Interviewer: A tyrosine sits on a helix of our target, an OmpA family protein from Morganella, with acidic residues a turn away and a strand alongside. The target sequence is MIKLIPCSLLPVTLLALSGCGNTNNAWCPPEKNVTPEPVKLETLTLSADALFQFDQFTLSGLLPEDKARLDNFTRKVKENTAHIDSLTVVGHTDRLGPDEYNYTLGLKRAGTVKELLEGNEVTVPVKIQSMGKHQPVTTHCEGKGALLKMCLQPDRRVEITVNYK

The starting design, a 78-residue minibinder, is SSYDLKFTLKEKRAKARAYSQRVAKEKGLTPIPDPDASAPSRLYKDKDGNTVRLTLAATLDDKGDVGFEDVLKIIKPN

Backbone model:
């Protein structure tokens, strides 16, 4: 139960008991006066087209720009290991093709990216998810064939999110 | 085999989807029409008036077991 009590005139001692674990809409910031959290890393998004061959989940290559982005991200993770609970790697596909196929491809691609992270000496736990085709970032992609496939390219991605302690 | 994997995911997804619909109702999420005809999953209004999407994510745990869980994402704040 989350009630941010804007009356900082100390509502009863209840604030510390429940609100901080579940709903951010009613956050209670001052209950402990803990040190502010250090730098929060943004989600890293990697294009699936840049990492994999069509319909594949084996790494086809890593362009220097993408390698630099990954190396920078993992360096920051390693510098902040004490504050990080885990990483979540989420595979996403475009809307083309069968639903179960897209879920499976997303899981396998997320697994390959997890291996990349572990090969870059990331030691925090890494969780794998796939959203299949169900969390697009594109809108208004219409038509057929190659033009449609190009329009949907931003949906073909792997996202790496940091879960803080 | 690939047949067995595909069948397993389909069964688990169907059970998770039915459970998600009940949880959405318990959380007070009101279904709304999705203006994007290509949208892959159901849109709702939450109790605060936000537009949210409830999506099933496939998960893989450390034992290699595949599961599904609900992910609630705010699409448009109130």
């Amino acid at each position: 139960m989350i009630k941010l009590i804007p009356c900082s005139l100390l509502p009863v001692t209840l604030l510390a008991l429940s609100g901080c674990g579940n709903t951010n809409n009613a956050w209670c910031p001052p209950e402990k006066n803990v040190t502010p959290e250090p730098v929060k890393l943004e989600t890293l998004t990697l294009s699936a087209d840049a990492l994999f061959q069509f319909d594949q989940f084996t790494l086809s290559g890593l362009l220097p720009e993408d390698k630099a982005r990954l190396d920078n991200f993992t360096r920051k993770v390693k510098e902040n290991t004490a504050h990080i609970d885990s990483l979540t790697v989420v595979g996403h596909t475009d809307r083309l093709g069968p639903d179960e196929y897209n879920y499976t491809l997303g899981l396998k691609r997320a697994g390959t990216v997890k291996e990349l992270l572990e090969g870059n000496e990331v030691t925090v736990p890494v969780k794998i998810q796939s959203m299949g085709k169900h969390q697009p970032v594109t809108t208004h992609c219409e038509g057929k064939g190659a033009l449609l496939k190009m329009c949907l390219q931003p949906d073909r991605r792997v996202e790496i999110t940091v879960n803080y302690k | 085999s690939s047949y067995d994997l595909k069948f397993t995911l389909k069964e688990k997804r169907a059970k998770a989807r039915a459970y998600s619909q009940r949880v959405a109702k318990e959380k007070g999420l009101t279904p709304i029409p999705d203006p994007d005809a290509s949208a892959p999953s159901r849109l709702y209004k939450d109790k605060d008036g936000n537009t949210v999407r409830l999506t099933l994510a496939a998960t893989l745990d450390d034992k290699g077991d595949v599961g599904f869980e609900d992910v609630l994402k705010i699409i448009k704040p109130n």

What kind of evidence is there?

Designer: The structures and outcomes all come from prediction, and no binding is measured. Each mutant changes the binder and is compared with the parent sequence, the best design so far.

Interviewer: Binder Val66 rests on target Leu107, and Lys73, on the same third strand, grazes target Gln135. How does V66I + K73R look?

Designer: Unremarkable, with predicted binding about unchanged. Ile66 keeps Leu107 and Arg73 settles against Gln135. Both preserve the old chemistry, and the parent stays.

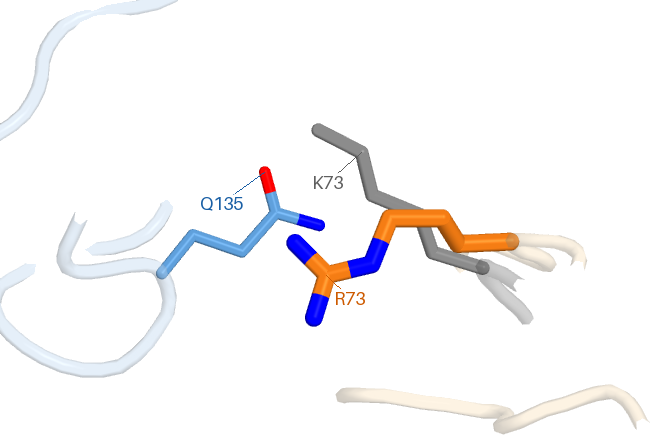
K73R beside target Gln135, with the old side chain gray, the new one orange and the target blue. Throughout, dashed lines are the polar contacts of just the one model drawn; a bond that most other predictions lack is treated as absent in the text.

Interviewer: Arg13, in the binder's first helix, forms a salt bridge with target Asp99 and touches that tyrosine, Tyr103. Binder Leu60 pairs backbones with target Ile128. What happens to affinity with R13Y + L60R?

Designer: Predicted affinity holds roughly steady. Tyr13 makes no lasting contact, and Arg60 merely leans on Ile128, so the lost bonds seem dispensable here.

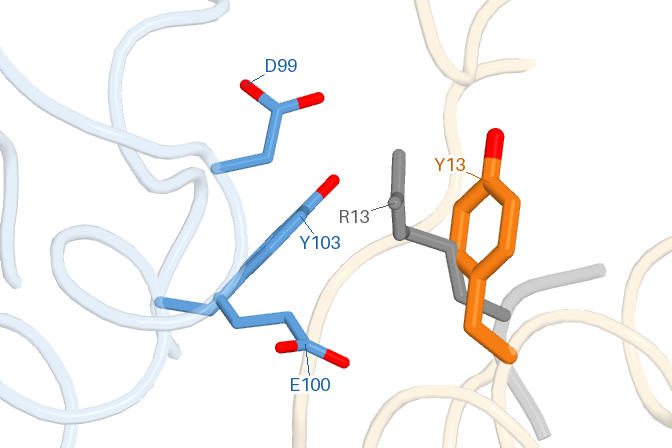
R13Y with target Asp99, Glu100 and Tyr103.

Interviewer: Phe68, on the binder's third strand, lies against target Tyr103. Is F68A harmful or helpful?

Designer: Neither, by the prediction. Alanine loses the contact, suggesting this ring contributes little.

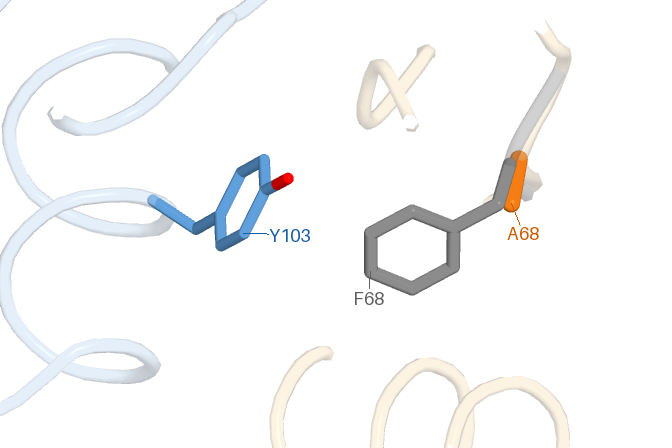
F68A beside target Tyr103.

Interviewer: The binder's helical Lys10 touches target Glu100, and Ala57, on its second strand, touches target Met131. How does K10M + A57F look?

Designer: Very poor; predicted binding deteriorates sharply. The model cannot place the binder reliably, so I can't say whether lost charge or added bulk is responsible.

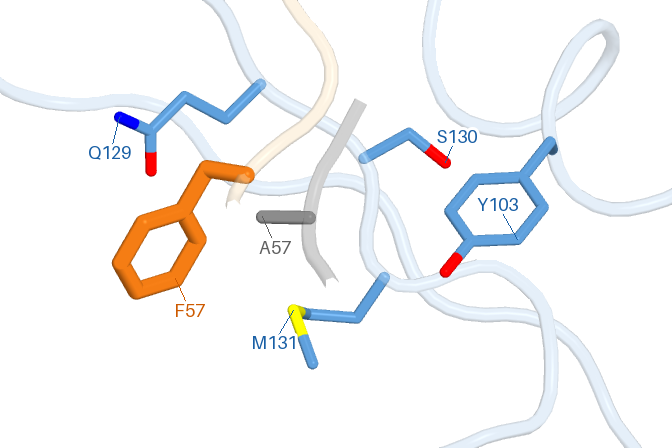
A57F with target Tyr103, Gln129, Ser130 and Met131.

Interviewer: Binder loop residues Leu5 and Pro40 touch target Thr104 and His134, respectively. What does L5S + P40K do to affinity?

Designer: It is predicted to stay level. Ser5 lets go, while Lys40 keeps His134, reaches Tyr103 and forms a salt bridge with target Asp99. Gains and losses may cancel.

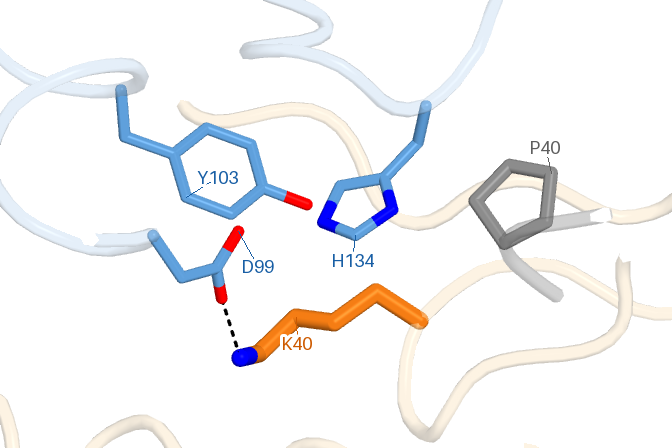
P40K with target Asp99, Tyr103 and His134, the old binder overlaid on the new pose.

Interviewer: And P40F alone, replacing that proline beside target His134: harmful or helpful?

Designer: Very helpful, the model suggests. Phe40 lies against target Asp99, Glu100 and Tyr103, while binder Ser41 takes over at His134. A broad ring probably covers the tyrosine and the acids' carbon stems well, outweighing Arg13's lost salt bridge. This becomes the parent sequence.

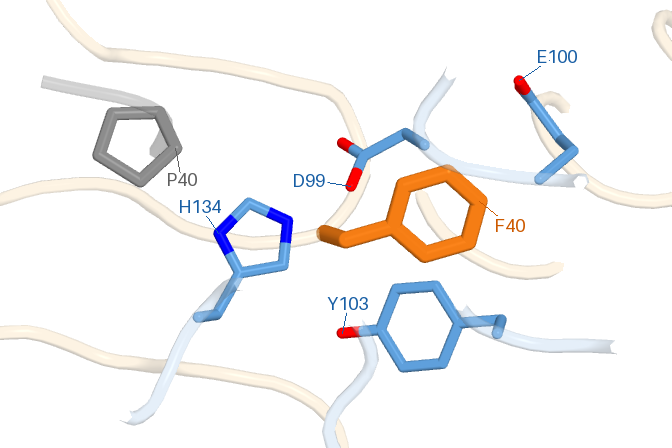
P40F with target Asp99, Glu100, Tyr103 and His134, the old binder overlaid on the new pose.

Interviewer: Glu69, on the binder's third strand, hydrogen-bonds to target Gln129. How does E69D look?

Designer: Much the same in predicted binding. The shorter acid still makes that bond, and we keep the parent.

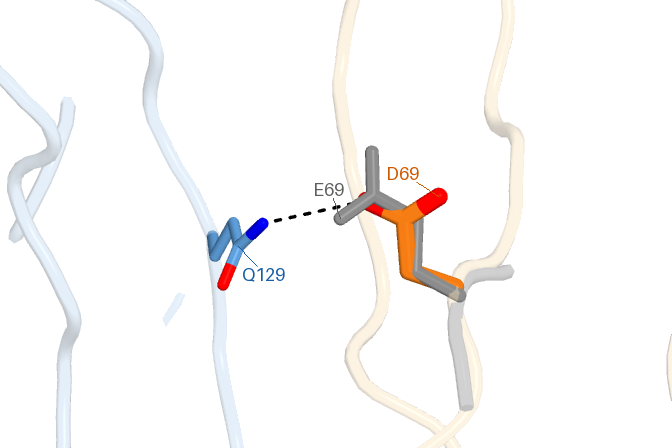
E69D beside target Gln129.

Interviewer: Leu56, on the binder's second strand, hydrogen-bonds through its backbone to target Tyr103, and loop residue Asp62 brushes target Lys114. What happens with L56I + D62S?

Designer: Predicted affinity falls steeply. Ile56 keeps the bond and Ser62 loses touch. Isoleucine's branching might disturb the strand's packing, or the charge might matter; this mutant can't separate them.

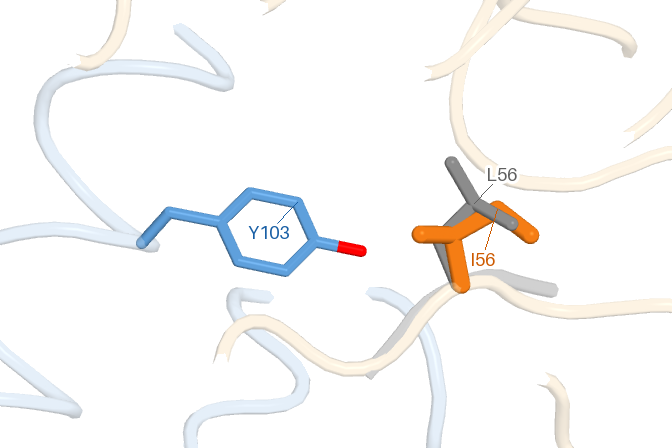
L56I beside target Tyr103.

Interviewer: Binder Ala58, on that strand, touches target Tyr103 and pairs backbones with target Ser130. Is A58Q harmful or helpful?

Designer: Very harmful, in the model. Gln58 keeps both and reaches target Leu107, while binder Leu5 leaves target Lys108. A long polar side chain probably fits badly in this snug, greasy spot.

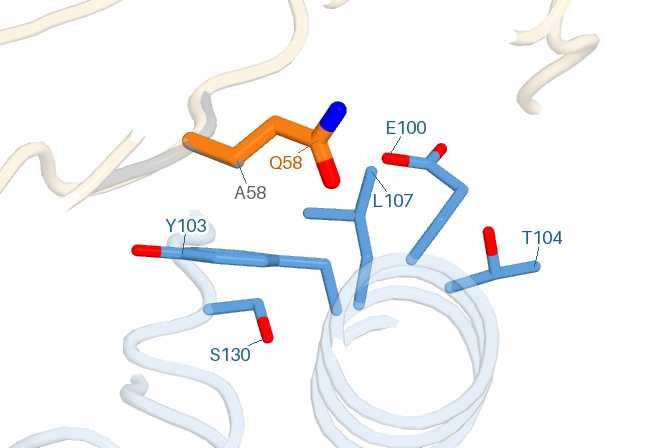
A58Q with target Glu100, Tyr103, Thr104, Leu107 and Ser130.

Interviewer: Back to binder Leu56 and Glu69, bonded to target Tyr103 and Gln129. How does L56F + E69S look?

Designer: Poor; computed binding drops a long way. The backbone bond survives, but Ser69 hardly reaches Gln129, and binder Phe40 loses target Glu100. Both mutants replacing Leu56 suffer, which casts suspicion on that change without isolating it.

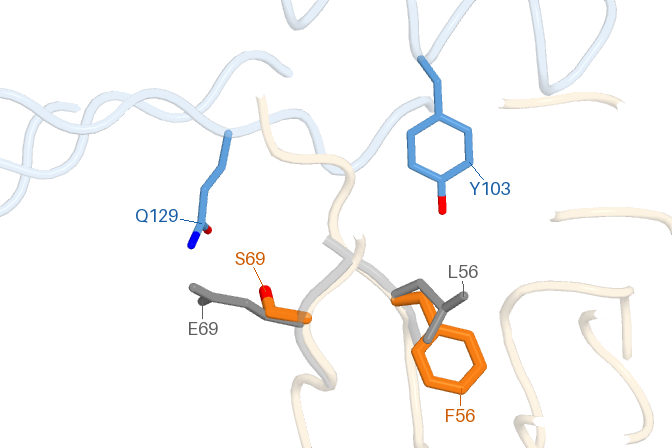
L56F + E69S with target Tyr103 and Gln129.

Interviewer: Binder loop residue Phe7 touches target Thr104, and Phe40 covers target Asp99, Glu100 and Tyr103. What becomes of affinity with F7H + F40R?

Designer: It is predicted to plunge. Arg40 forms a salt bridge with Glu100, but His7 disengages, the binder shifts, and its Ala58 loses Tyr103. Charge pairing apparently can't make up for replacing both phenylalanines.

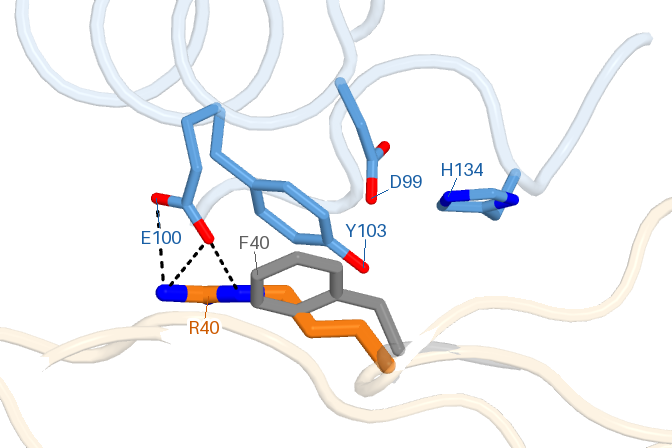
F40R with target Asp99, Glu100, Tyr103 and His134.

Interviewer: In this parent, binder Val66 has no lasting target contact. Is V66Y harmful or helpful?

Designer: Neither, as modelled. Tyr66 reaches target Leu107, but binder Leu5 leaves target Lys108. The position seems tolerant, and the parent stays.

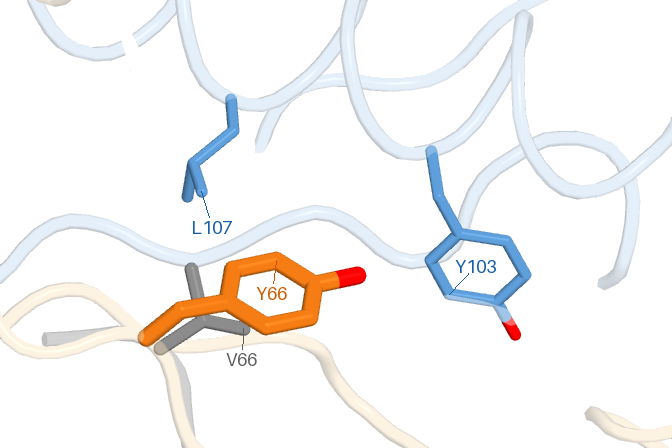
V66Y with target Tyr103 and Leu107.

Interviewer: How does A58G look, given the binder alanine's contacts with target Tyr103 and Ser130?

Designer: Very poor for predicted binding. Glycine still pairs with Ser130 but loses Tyr103. The methyl probably fills a small space, and glycine may also loosen the strand.

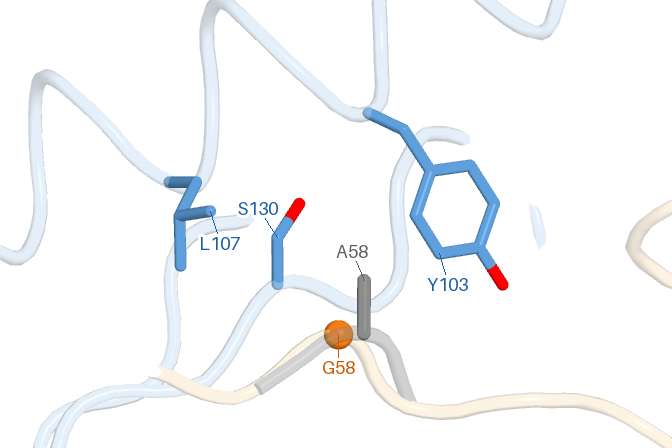
A58G with target Tyr103, Leu107 and Ser130.

Interviewer: Leu9, in the binder's first helix, touches target Glu100, and binder Glu69 bonds to target Gln129. What happens with L9D + E69K?

Designer: Predicted affinity rises. That's surprising, since Asp9 sits near the like-charged Glu100 and Lys69 only skims Gln129. Binder Asp4, Lys12 and Val66 gain contacts with target Thr104, Glu100 and Leu107, respectively, but the contacts don't clearly explain the improvement. Both changes enter the parent sequence.

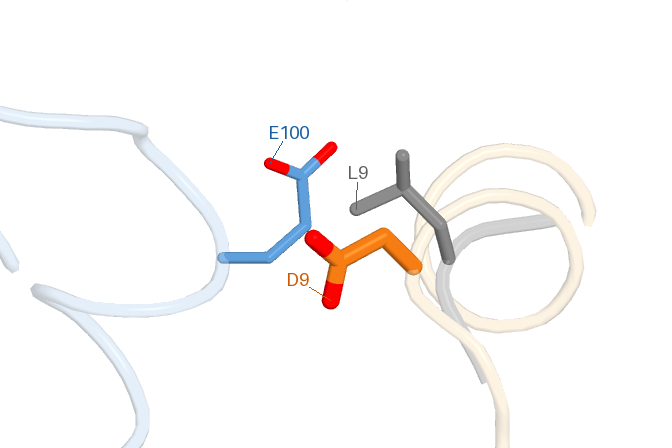
L9D beside target Glu100.

Interviewer: Binder Phe40 covers target Asp99, Glu100 and Tyr103, while Ala57 now only skirts target Gln129, Ser130 and Met131. Is F40M + A57T harmful or helpful?

Designer: Severely harmful, by prediction, with no reliable placement of the binder. Losing the ring is a plausible cause, but so is enlarging Ala57, which the earlier unplaceable mutant also does.

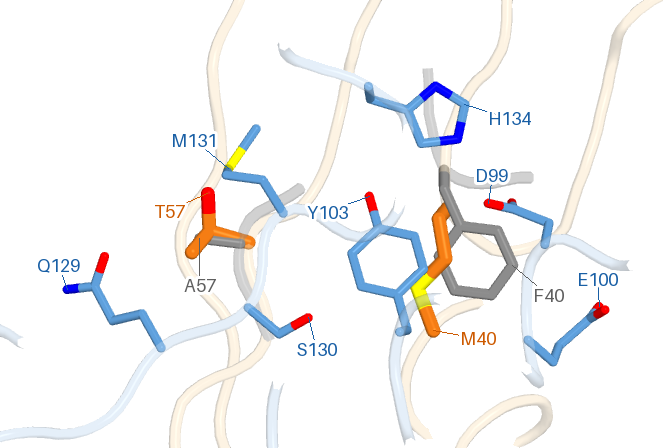
F40M + A57T with target Asp99, Glu100, Tyr103, Gln129, Ser130, Met131 and His134.

Interviewer: In the binder's first helix, Lys12 touches target Glu100, and Arg22 makes no lasting target contact. How does K12L + R22K look?

Designer: Promising: predicted binding improves. Leu12 lies against target Tyr103 and Thr104, and Lys22 remains clear. The binder's N-terminus also engages, with Ser1 bonding to target Glu115 and Tyr3 meeting target Gly111. Leucine's nonpolar packing is the likelier cause, though it isn't tested alone. This is the new parent.

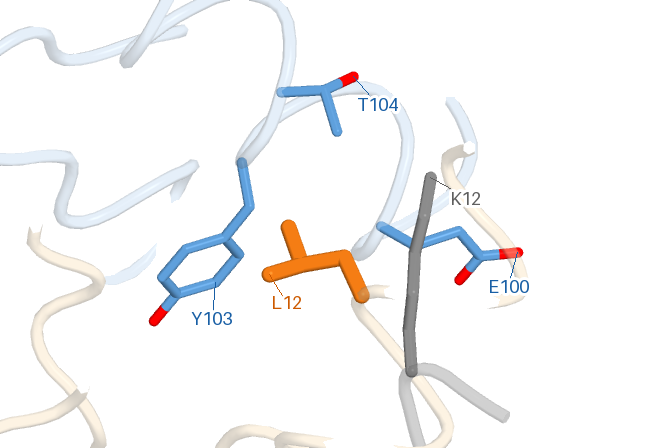
K12L with target Glu100, Tyr103 and Thr104.

Interviewer: Binder Ser1 has that bond to Glu115, and Tyr3 spans target Lys108, Gly111, Glu115 and Ile128. What does S1P + Y3H do?

Designer: Computed affinity barely moves. Pro1 only grazes Glu115, while His3 hydrogen-bonds to target Thr112. This end seems able to settle in different ways, and the parent stands.

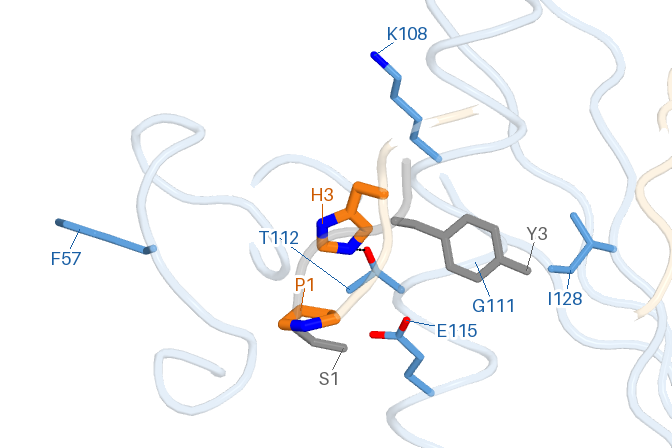
S1P + Y3H with target Phe57, Lys108, Gly111, Thr112, Glu115 and Ile128.

Interviewer: Take binder Tyr3, on that same patch, and Ala58, now against target Tyr103 and Leu107 and paired with Ser130. Is Y3E + A58Y harmful or helpful?

Designer: Strongly harmful, the prediction says. Glu3 disengages. Tyr58 keeps alanine's contacts, but binder Ser1, Phe7 and Asp9 lose their holds on target Glu115, Leu107 and Thr104, respectively. Crowding at 58 would fit the glutamine result, though Glu3 may contribute.

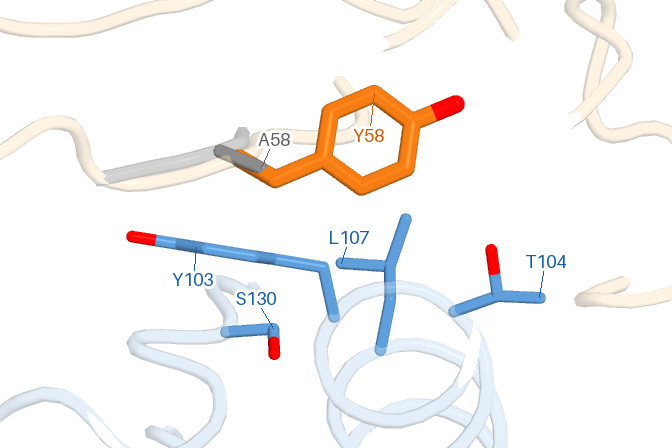
A58Y with target Tyr103, Thr104, Leu107 and Ser130.

Interviewer: Which design comes out best?

Designer: The one carrying L9D + K12L + R22K + P40F + E69K. It is predicted to bind far better than the start, with a confidently modelled interface: SSYDLKFTDKELRAKARAYSQKVAKEKGLTPIPDPDASAFSRLYKDKDGNTVRLTLAATLDDKGDVGFKDVLKIIKPN

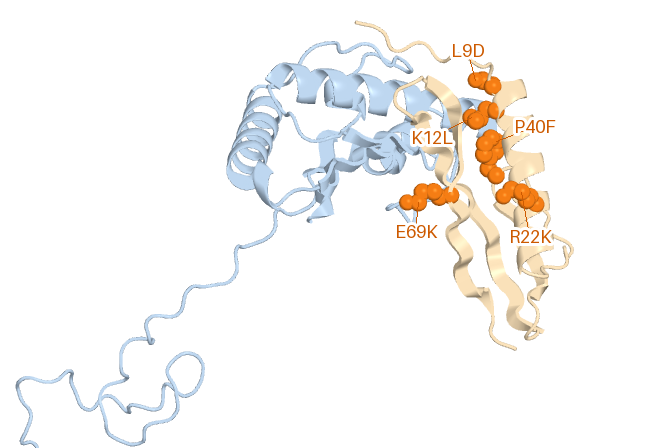
The final complex, with the target pale blue, the binder pale orange and side chains differing from the start as orange spheres.

Interviewer: So what does this target want?

Designer: The predictions favor nonpolar cover around target Tyr103, Thr104 and Leu107. On the binder, that means phenylalanine at 40, probably leucine at 12, and alanine at 58, with Leu5 and Phe7 alongside. They also favor a strand whose backbone bonds to target Tyr103, Ser130 and Ile128, through binder positions 56, 58 and 60.

Avoid shrinking or enlarging Ala58. Keeping Leu56 and Ala57 looks prudent, though the evidence comes from paired changes. Binder positions 66, 68 and 69 appear more forgiving. And don't trade ring packing for charge: salt bridges to the target's Asp99 and Glu100 come and go without reliably improving predicted binding.